# Substitutions in a minibinder against a DUF4174 protein

The surface covered by the binder was rich in arginine, with an exposed tryptophan and methionine among its charged side chains. It belonged to a DUF4174 domain-containing protein from Rhodothermales, and the sequence used may represent a single domain. All structures and binding effects described here were computed, and none is an experimental result.

Target sequence: MIVLLLGLALAMPADTLDRDLSDYRWRYRLLLVFSPPGDTTARHAQRARWAPHRAGFAERDLRVIHVQGATNAVLAPMLGERPSARSGPAVARALRTRFAIPGDRFAVLLIGKDGTVKARYDAPVNARTLFERIDAMPMRRREMQRQSPPGSQ

Starting design, a 92-residue minibinder: DRDRHMTEEERMRNAMQDFLMEILEEIMFLMHKLKKMLRRLMEEAGDGDPETERMMMMLIMQIMMLRKMKEPLHKILDSLGVNAEESPEDEA

A model of the two together, with the target as the first chain:
């Protein structure tokens, strides 16, 4: 009995990044940052461009996942830091296959809350570009209306 | 501006989508709390304590029930959310 219960609990890892990203569907927008094996330069440049805008990321429910070569996928920490979720090569390969990103390329994908690709970039992208794209989306506009006091404008 | 006319069907769809997304957040929040409780019980568990085992079983069943509720909710949202994140073509 207890072994079965513990086995079921172990089958539900709390901090593991799932290959289909289901824990984020309809809750978060995602930025998938694909970087080549062994090259951290573009990934660091991308992180540096986004670091001053963490509040804007939080406002838009925007989370970052780094897919590093064919070795791992890592959920980037956010304000109010939680343990990073990460996964090994199988998830990294599945994500590259799903989104058709070759292993030797840098890419940034913007994924909507509906799980579909909204934009693709082949080089580091500024937060402003991403925010302008997101803020034009109908669901985002409704989110902003709900956050505004009645009668503002 | 924001005064673009929407059909009644679009308005109902948006409202349903927003409501279901709120329910999804509640399910995820509750599941998170239950998983925290389960982890604490697993850390404290002595071998063969029946009361602790019953509580763990109840938590596991509740977590699994919530996971089962999440899947059809995702399917309904997917059905309602066609073009939900598209840029409006004629707004700006």

At the outset, the binder's first helix lay across target W26, R27, M139, R142 and R146, while its second met target D23, R25 and W26. Each candidate was made from the working design, the best so far, and compared with it. Residues belong to the binder unless assigned to the target.

## 1. I63→L/R67→A

Neither I63 nor R67, both in the second helix, had a steady contact with the target. Replacing them was predicted to leave binding about the same, and the starting design was retained. L63 grazed target A11, and A67 made no lasting contact. Elsewhere, E85 settled against target R29 but also neared the like charge of target D114, changes that may have offset each other.

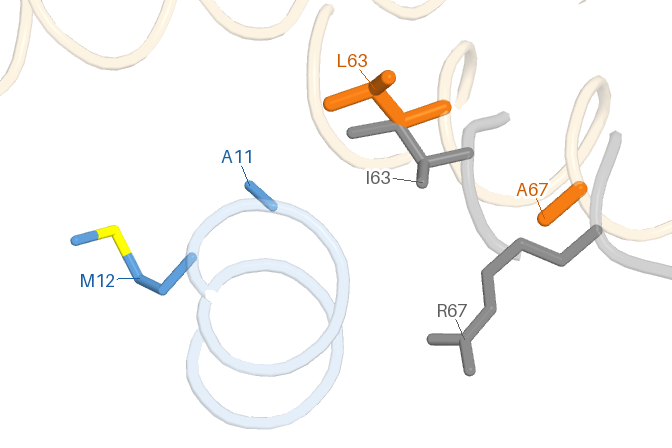
I63→L/R67→A near target A11 and M12, with old side chains in gray, new ones in orange and target residues in blue. Each close-up shows one of several predicted models, with close polar atoms joined by dashes; the description keeps to bonds found in a majority of the models.

## 2. L77→Q

L77, in the second helix, rested against target W26. Glutamine here was predicted to weaken binding greatly and was rejected. The candidate had no reliable bound arrangement, so its contacts could not be read. A polar amide was probably a poor replacement for leucine's nonpolar surface against the tryptophan ring.

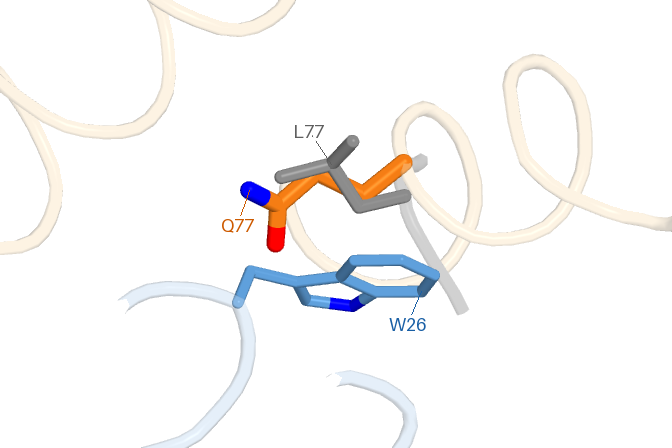
L77→Q beside target W26.

## 3. E91→R

E91 lay near the end of the C-terminal tail, without a stable target contact. The charge reversal was predicted to strengthen binding, and this candidate became the working design. R91 only brushed target P138, but A84 now lay against target M139, and E85 gained packing with target K113 and a backbone hydrogen bond to target K118. The benefit therefore seemed indirect, perhaps because removing a negative charge let the acidic tail settle differently.

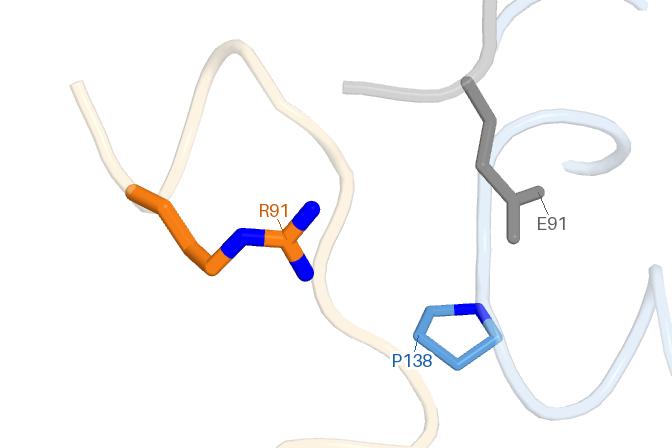
E91→R near target P138, with the old binder superimposed on the new pose.

## 4. E53→M

E53, in the second helix, made marginal contact with target V3. With methionine in its place, predicted binding was essentially unchanged, and the substitution was not kept. M53 found no steady partner, suggesting that this peripheral position contributed little.

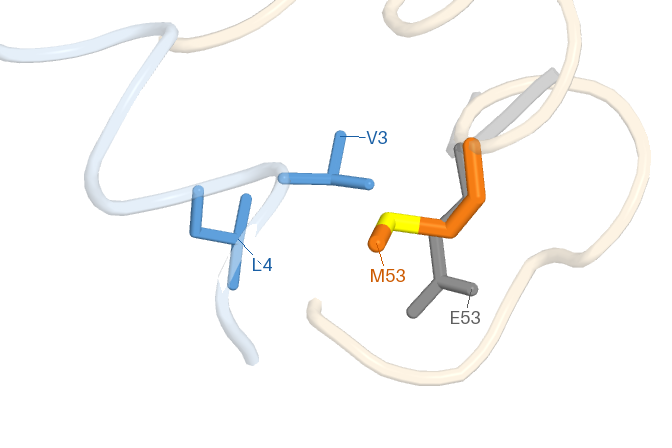
E53→M near target V3 and L4.

## 5. H32→D/A84→L

H32, in the first helix, skimmed target A14. In the tail, A84 sat against target M139 and shared a backbone-to-backbone hydrogen bond with it. Together the substitutions were predicted to weaken binding, and both were dropped. D32 had no consistent contact, while L84 kept the packing but lost the hydrogen bond. The larger side chain may have held the backbones apart, although an effect of D32 could not be excluded.

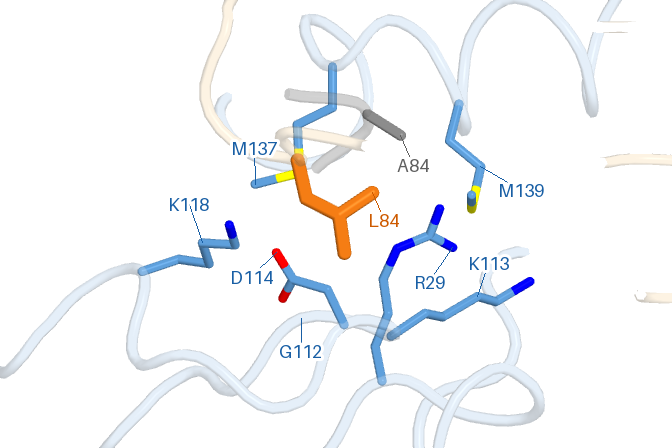
A84→L among target R29, G112, K113, D114, K118, M137 and M139, with the old binder overlaid on the new pose.

## 6. N14→I

N14, in the first helix, engaged target R142 through packing and a backbone hydrogen bond. The model predicted that isoleucine would weaken binding, so asparagine stayed. I14 still lay against the arginine, but the hydrogen bond disappeared, as did salt bridges from binder D18 to target R142 and from E89 and D90 to target R133. A branched, nonpolar side chain apparently disturbed a polar network extending beyond its own site.

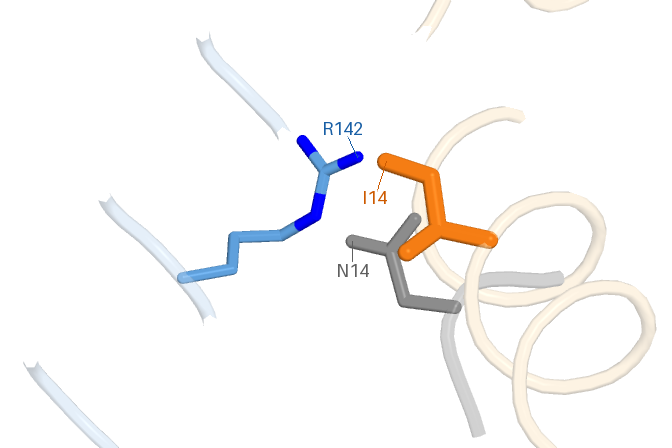
N14→I beside target R142.

## 7. R67→K

In the working design, R67 of the second helix lightly touched target L10. Lysine made no appreciable difference to predicted binding and was not adopted. K67 kept both the positive charge and the glancing contact, which probably explained the similarity.

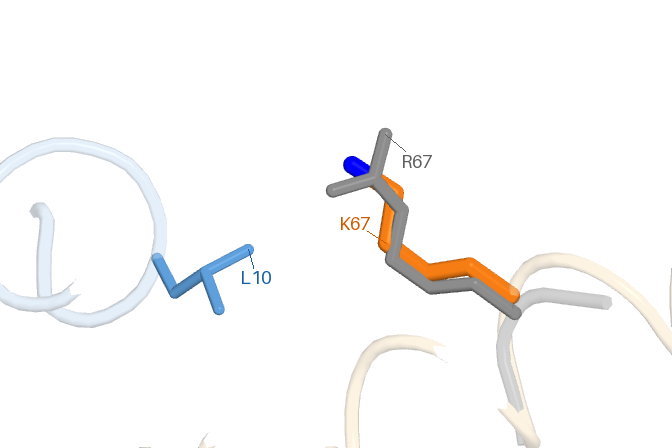
R67→K near target L10.

## 8. K70→H/H74→K

K70 formed a salt bridge with target D23, and H74, one turn along the second helix, lightly contacted target S22, R25 and W26. This exchange was predicted to weaken binding severely and was discarded. No dependable pose emerged. Histidine, shorter and mostly uncharged, probably could not sustain the salt bridge, and K74 may have been repelled by target R25. The two effects could not be separated.

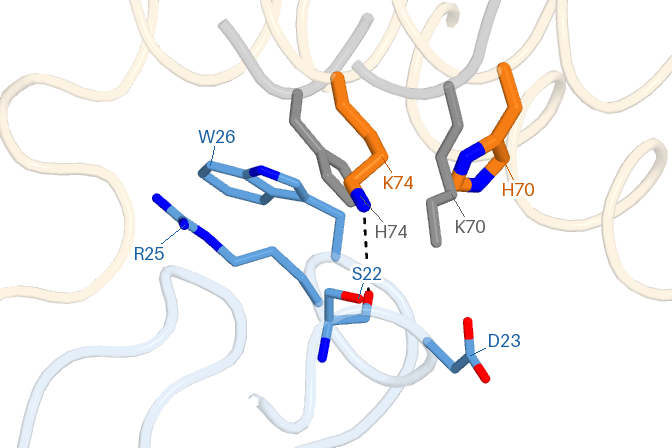
K70→H/H74→K beside target S22, D23, R25 and W26.

## 9. P88→W/D90→E

In the tail, P88 nestled against target A136 and D90 formed a salt bridge with target R133. The pair of substitutions was predicted to weaken binding substantially, leaving the working design in place. W88 lay against target R141 instead, and E90 lost the salt bridge, merely grazing target K118. The helices shifted too: Q17 gained packing with target M139, and K35 and L38 with target M12, while M28, L38 and I60 left target D23, A11 and L6, respectively. A bulky ring in place of rigid proline, a longer acid, or both may have dislodged the tail.

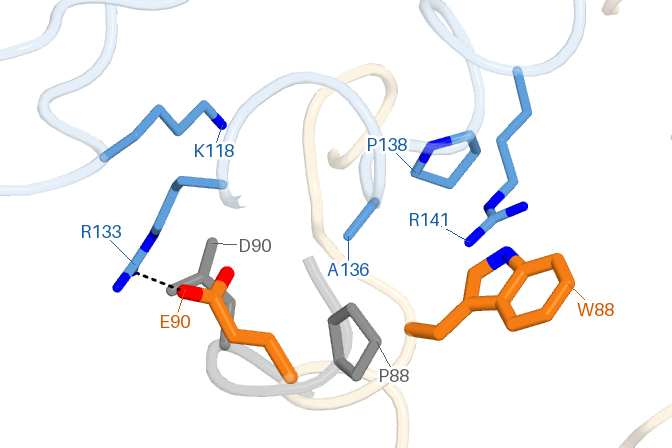
P88→W/D90→E with target K118, R133, A136, P138 and R141.

## 10. K70→R/H74→F

The starting point was again the second helix, with K70 paired to target D23 and H74 loosely meeting target S22, R25 and W26. These substitutions were predicted to strengthen binding, and both entered the working design alongside R91.

R70 preserved the salt bridge and added packing and a hydrogen bond with target S22. F74 lay against target S22 and R25. Further salt bridges linked R67 to target D18 and E86 to target K118, although E86 also approached the like-charged target D114. Arginine's broad charged group can serve neighbouring partners at once, and a phenyl ring can cover an arginine side chain. Either or both could have supplied the gain.

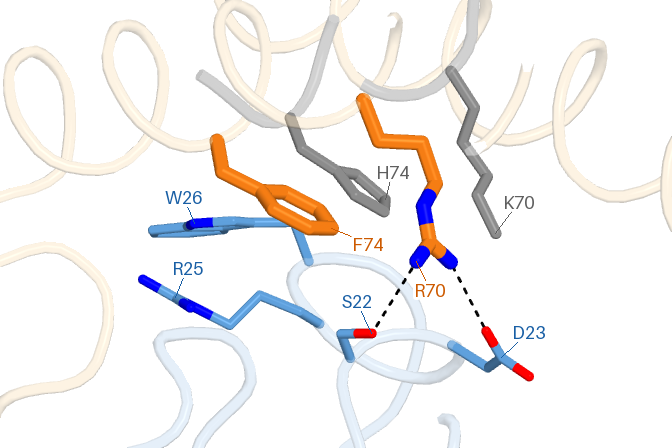
K70→R/H74→F beside target S22, D23, R25 and W26.

## 11. M37→E/R70→Y

M37, in the first helix, had no steady target contact, whereas R70 engaged target S22 and D23. The candidate was rejected because its substitutions were predicted to weaken binding sharply. Neither E37 nor Y70 held on to the target, and the salt bridge from R67 to target D18 was also lost. Removing the positive charge at position 70 was a plausible cause, as with histidine earlier, but E37 might also have disturbed the binder's fold.

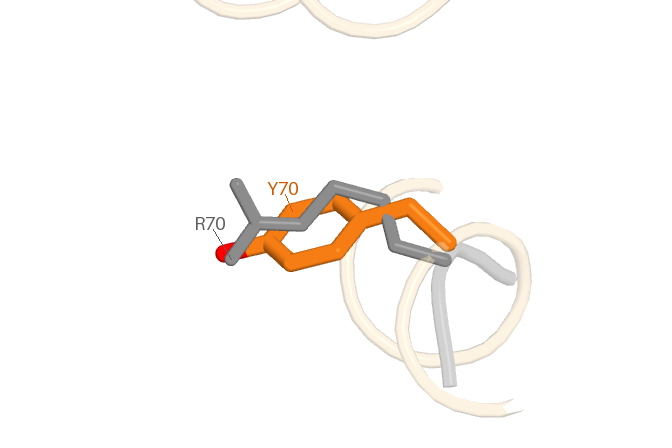
R70→Y, with the old binder superimposed on the new pose and no target residue near enough to draw.

## 12. D18→E/M28→Q

In the first helix, binder D18 formed salt bridges with target R142 and R146, and M28 leaned on target D23 and R27. Predicted binding held roughly level after substitution, and neither change was carried forward. E18 paired with target R146 alone, while Q28 stayed against target R27 and hydrogen-bonded to target D23. N14 traded its backbone hydrogen bond to target R142 for another hydrogen bond to that residue, K35 reached target A14, and R70 lost its hydrogen bond to target S22. Gains and losses appeared to balance.

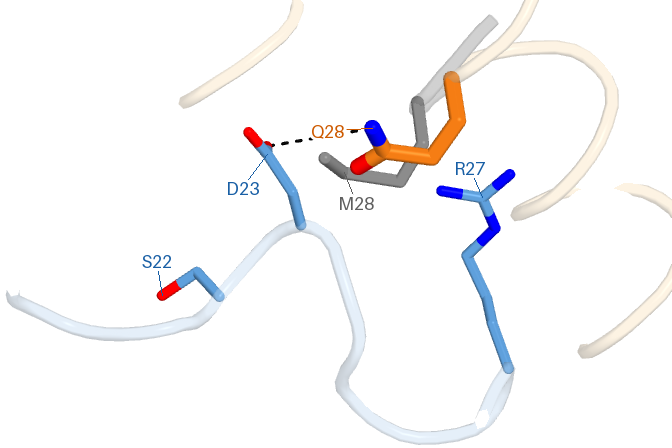
M28→Q near target S22, D23 and R27.

## 13. E89→Q/R91→V

In the tail, E89 only just reached target R133, and R91 by now had no steady partner. Neutral replacements were predicted to have little effect on binding and were set aside. Neither new residue engaged the target, although M56 gained packing with target L4. The earlier benefit at position 91 may thus have come more from losing glutamate than from gaining arginine.

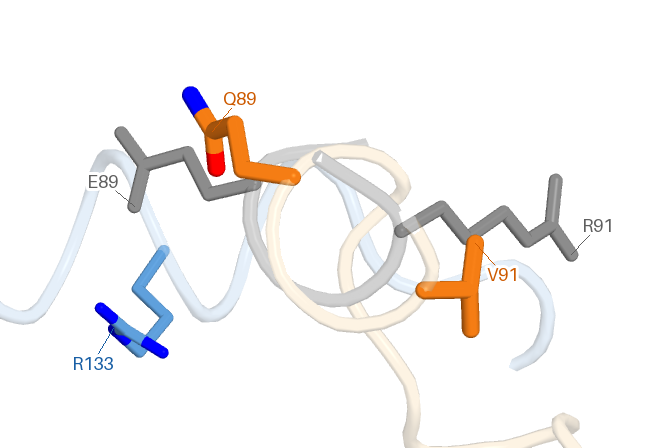
E89→Q/R91→V near target R133.

## 14. M58→F

M58, in the second helix, made no persistent contact with the target. Phenylalanine left predicted binding much as it was, and methionine was retained. F58 likewise stayed out of the interface, which probably explained the tolerance. New packing between K35 and target A14 brought no evident benefit.

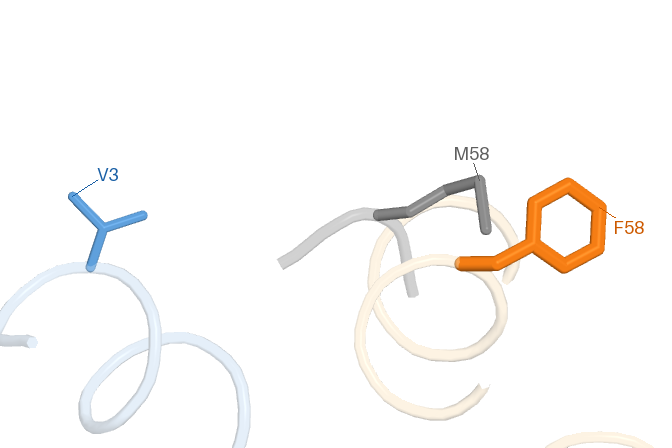
M58→F with target V3.

## 15. E86→Y

E86, in the tail, formed a salt bridge with target K118 while lying close to the acidic target D114. Tyrosine was predicted to weaken binding and was not accepted. Y86 only brushed target K118, A136, M137 and P138. F74 gained packing with target W26, but R67 lost its salt bridge to target D18. The charge pairing at position 86 seemed to be worth more than relief from the nearby repulsion.

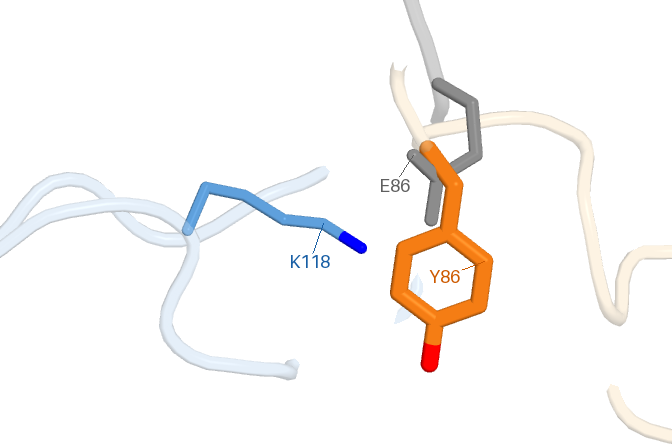
E86→Y beside target K118.

## 16. A15→D/E53→M

Neither A15 in the first helix nor E53 in the second had a steady target contact in the working design. Changing both produced no clear shift in predicted binding, and neither was kept. Binder D15 found no partner, while M53 now rested against target L4. As before, methionine at this edge seemed to add little.

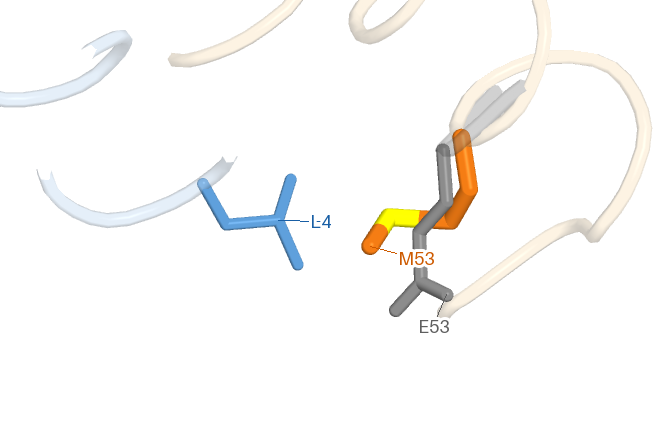
E53→M near target L4, with the old binder overlaid on the new pose.

## The final design and the target's preferences

Candidate 10 was the best overall. It carried K70→R/H74→F/E91→R, had a confidently modelled interface, and was predicted to bind far more strongly than the starting design.

Final sequence: DRDRHMTEEERMRNAMQDFLMEILEEIMFLMHKLKKMLRRLMEEAGDGDPETERMMMMLIMQIMMLRKMREPLFKILDSLGVNAEESPEDRA

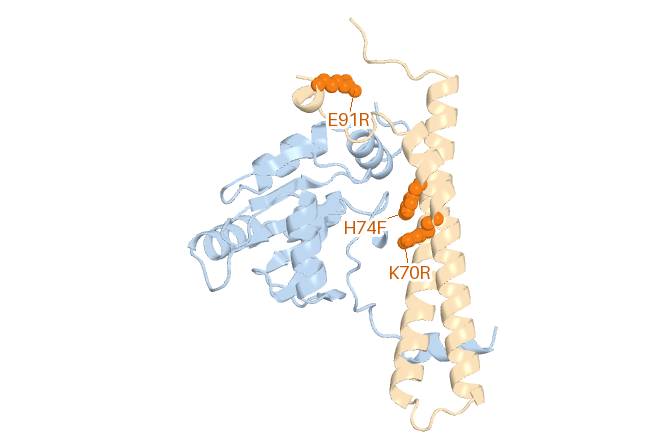
The final complex, with the target in pale blue, the binder in pale orange and the side chains that differ from the start as orange spheres.

The predictions favored a nonpolar centre surrounded by matched charges. M21, L24 and L77 covered target W26, and of these only L77 was varied, with a large predicted cost for glutamine. Position 70 appeared to need a long, positive side chain facing target D23, ideally arginine accompanied by phenylalanine at 74. Target arginines were met by acidic or polar residues: R142 by N14, Q17 and binder D18, R27 by the untested E25, and R25 by the untested D78.

In the tail, the predictions favored small A84 against target M139, compact P88 against target A136, and acids at 85, 86 and 90 facing target R29, K118 and R133, but not glutamate at 91. The evidence for positions 70, 74, 84, 88 and 90 came only from paired substitutions. Changes at peripheral positions such as 53 and 58 offered little. The predictions argued chiefly against polar replacement of L77, loss of charge at 70 or 86, isoleucine at 14, and bulky side chains where the tail lay close to the target.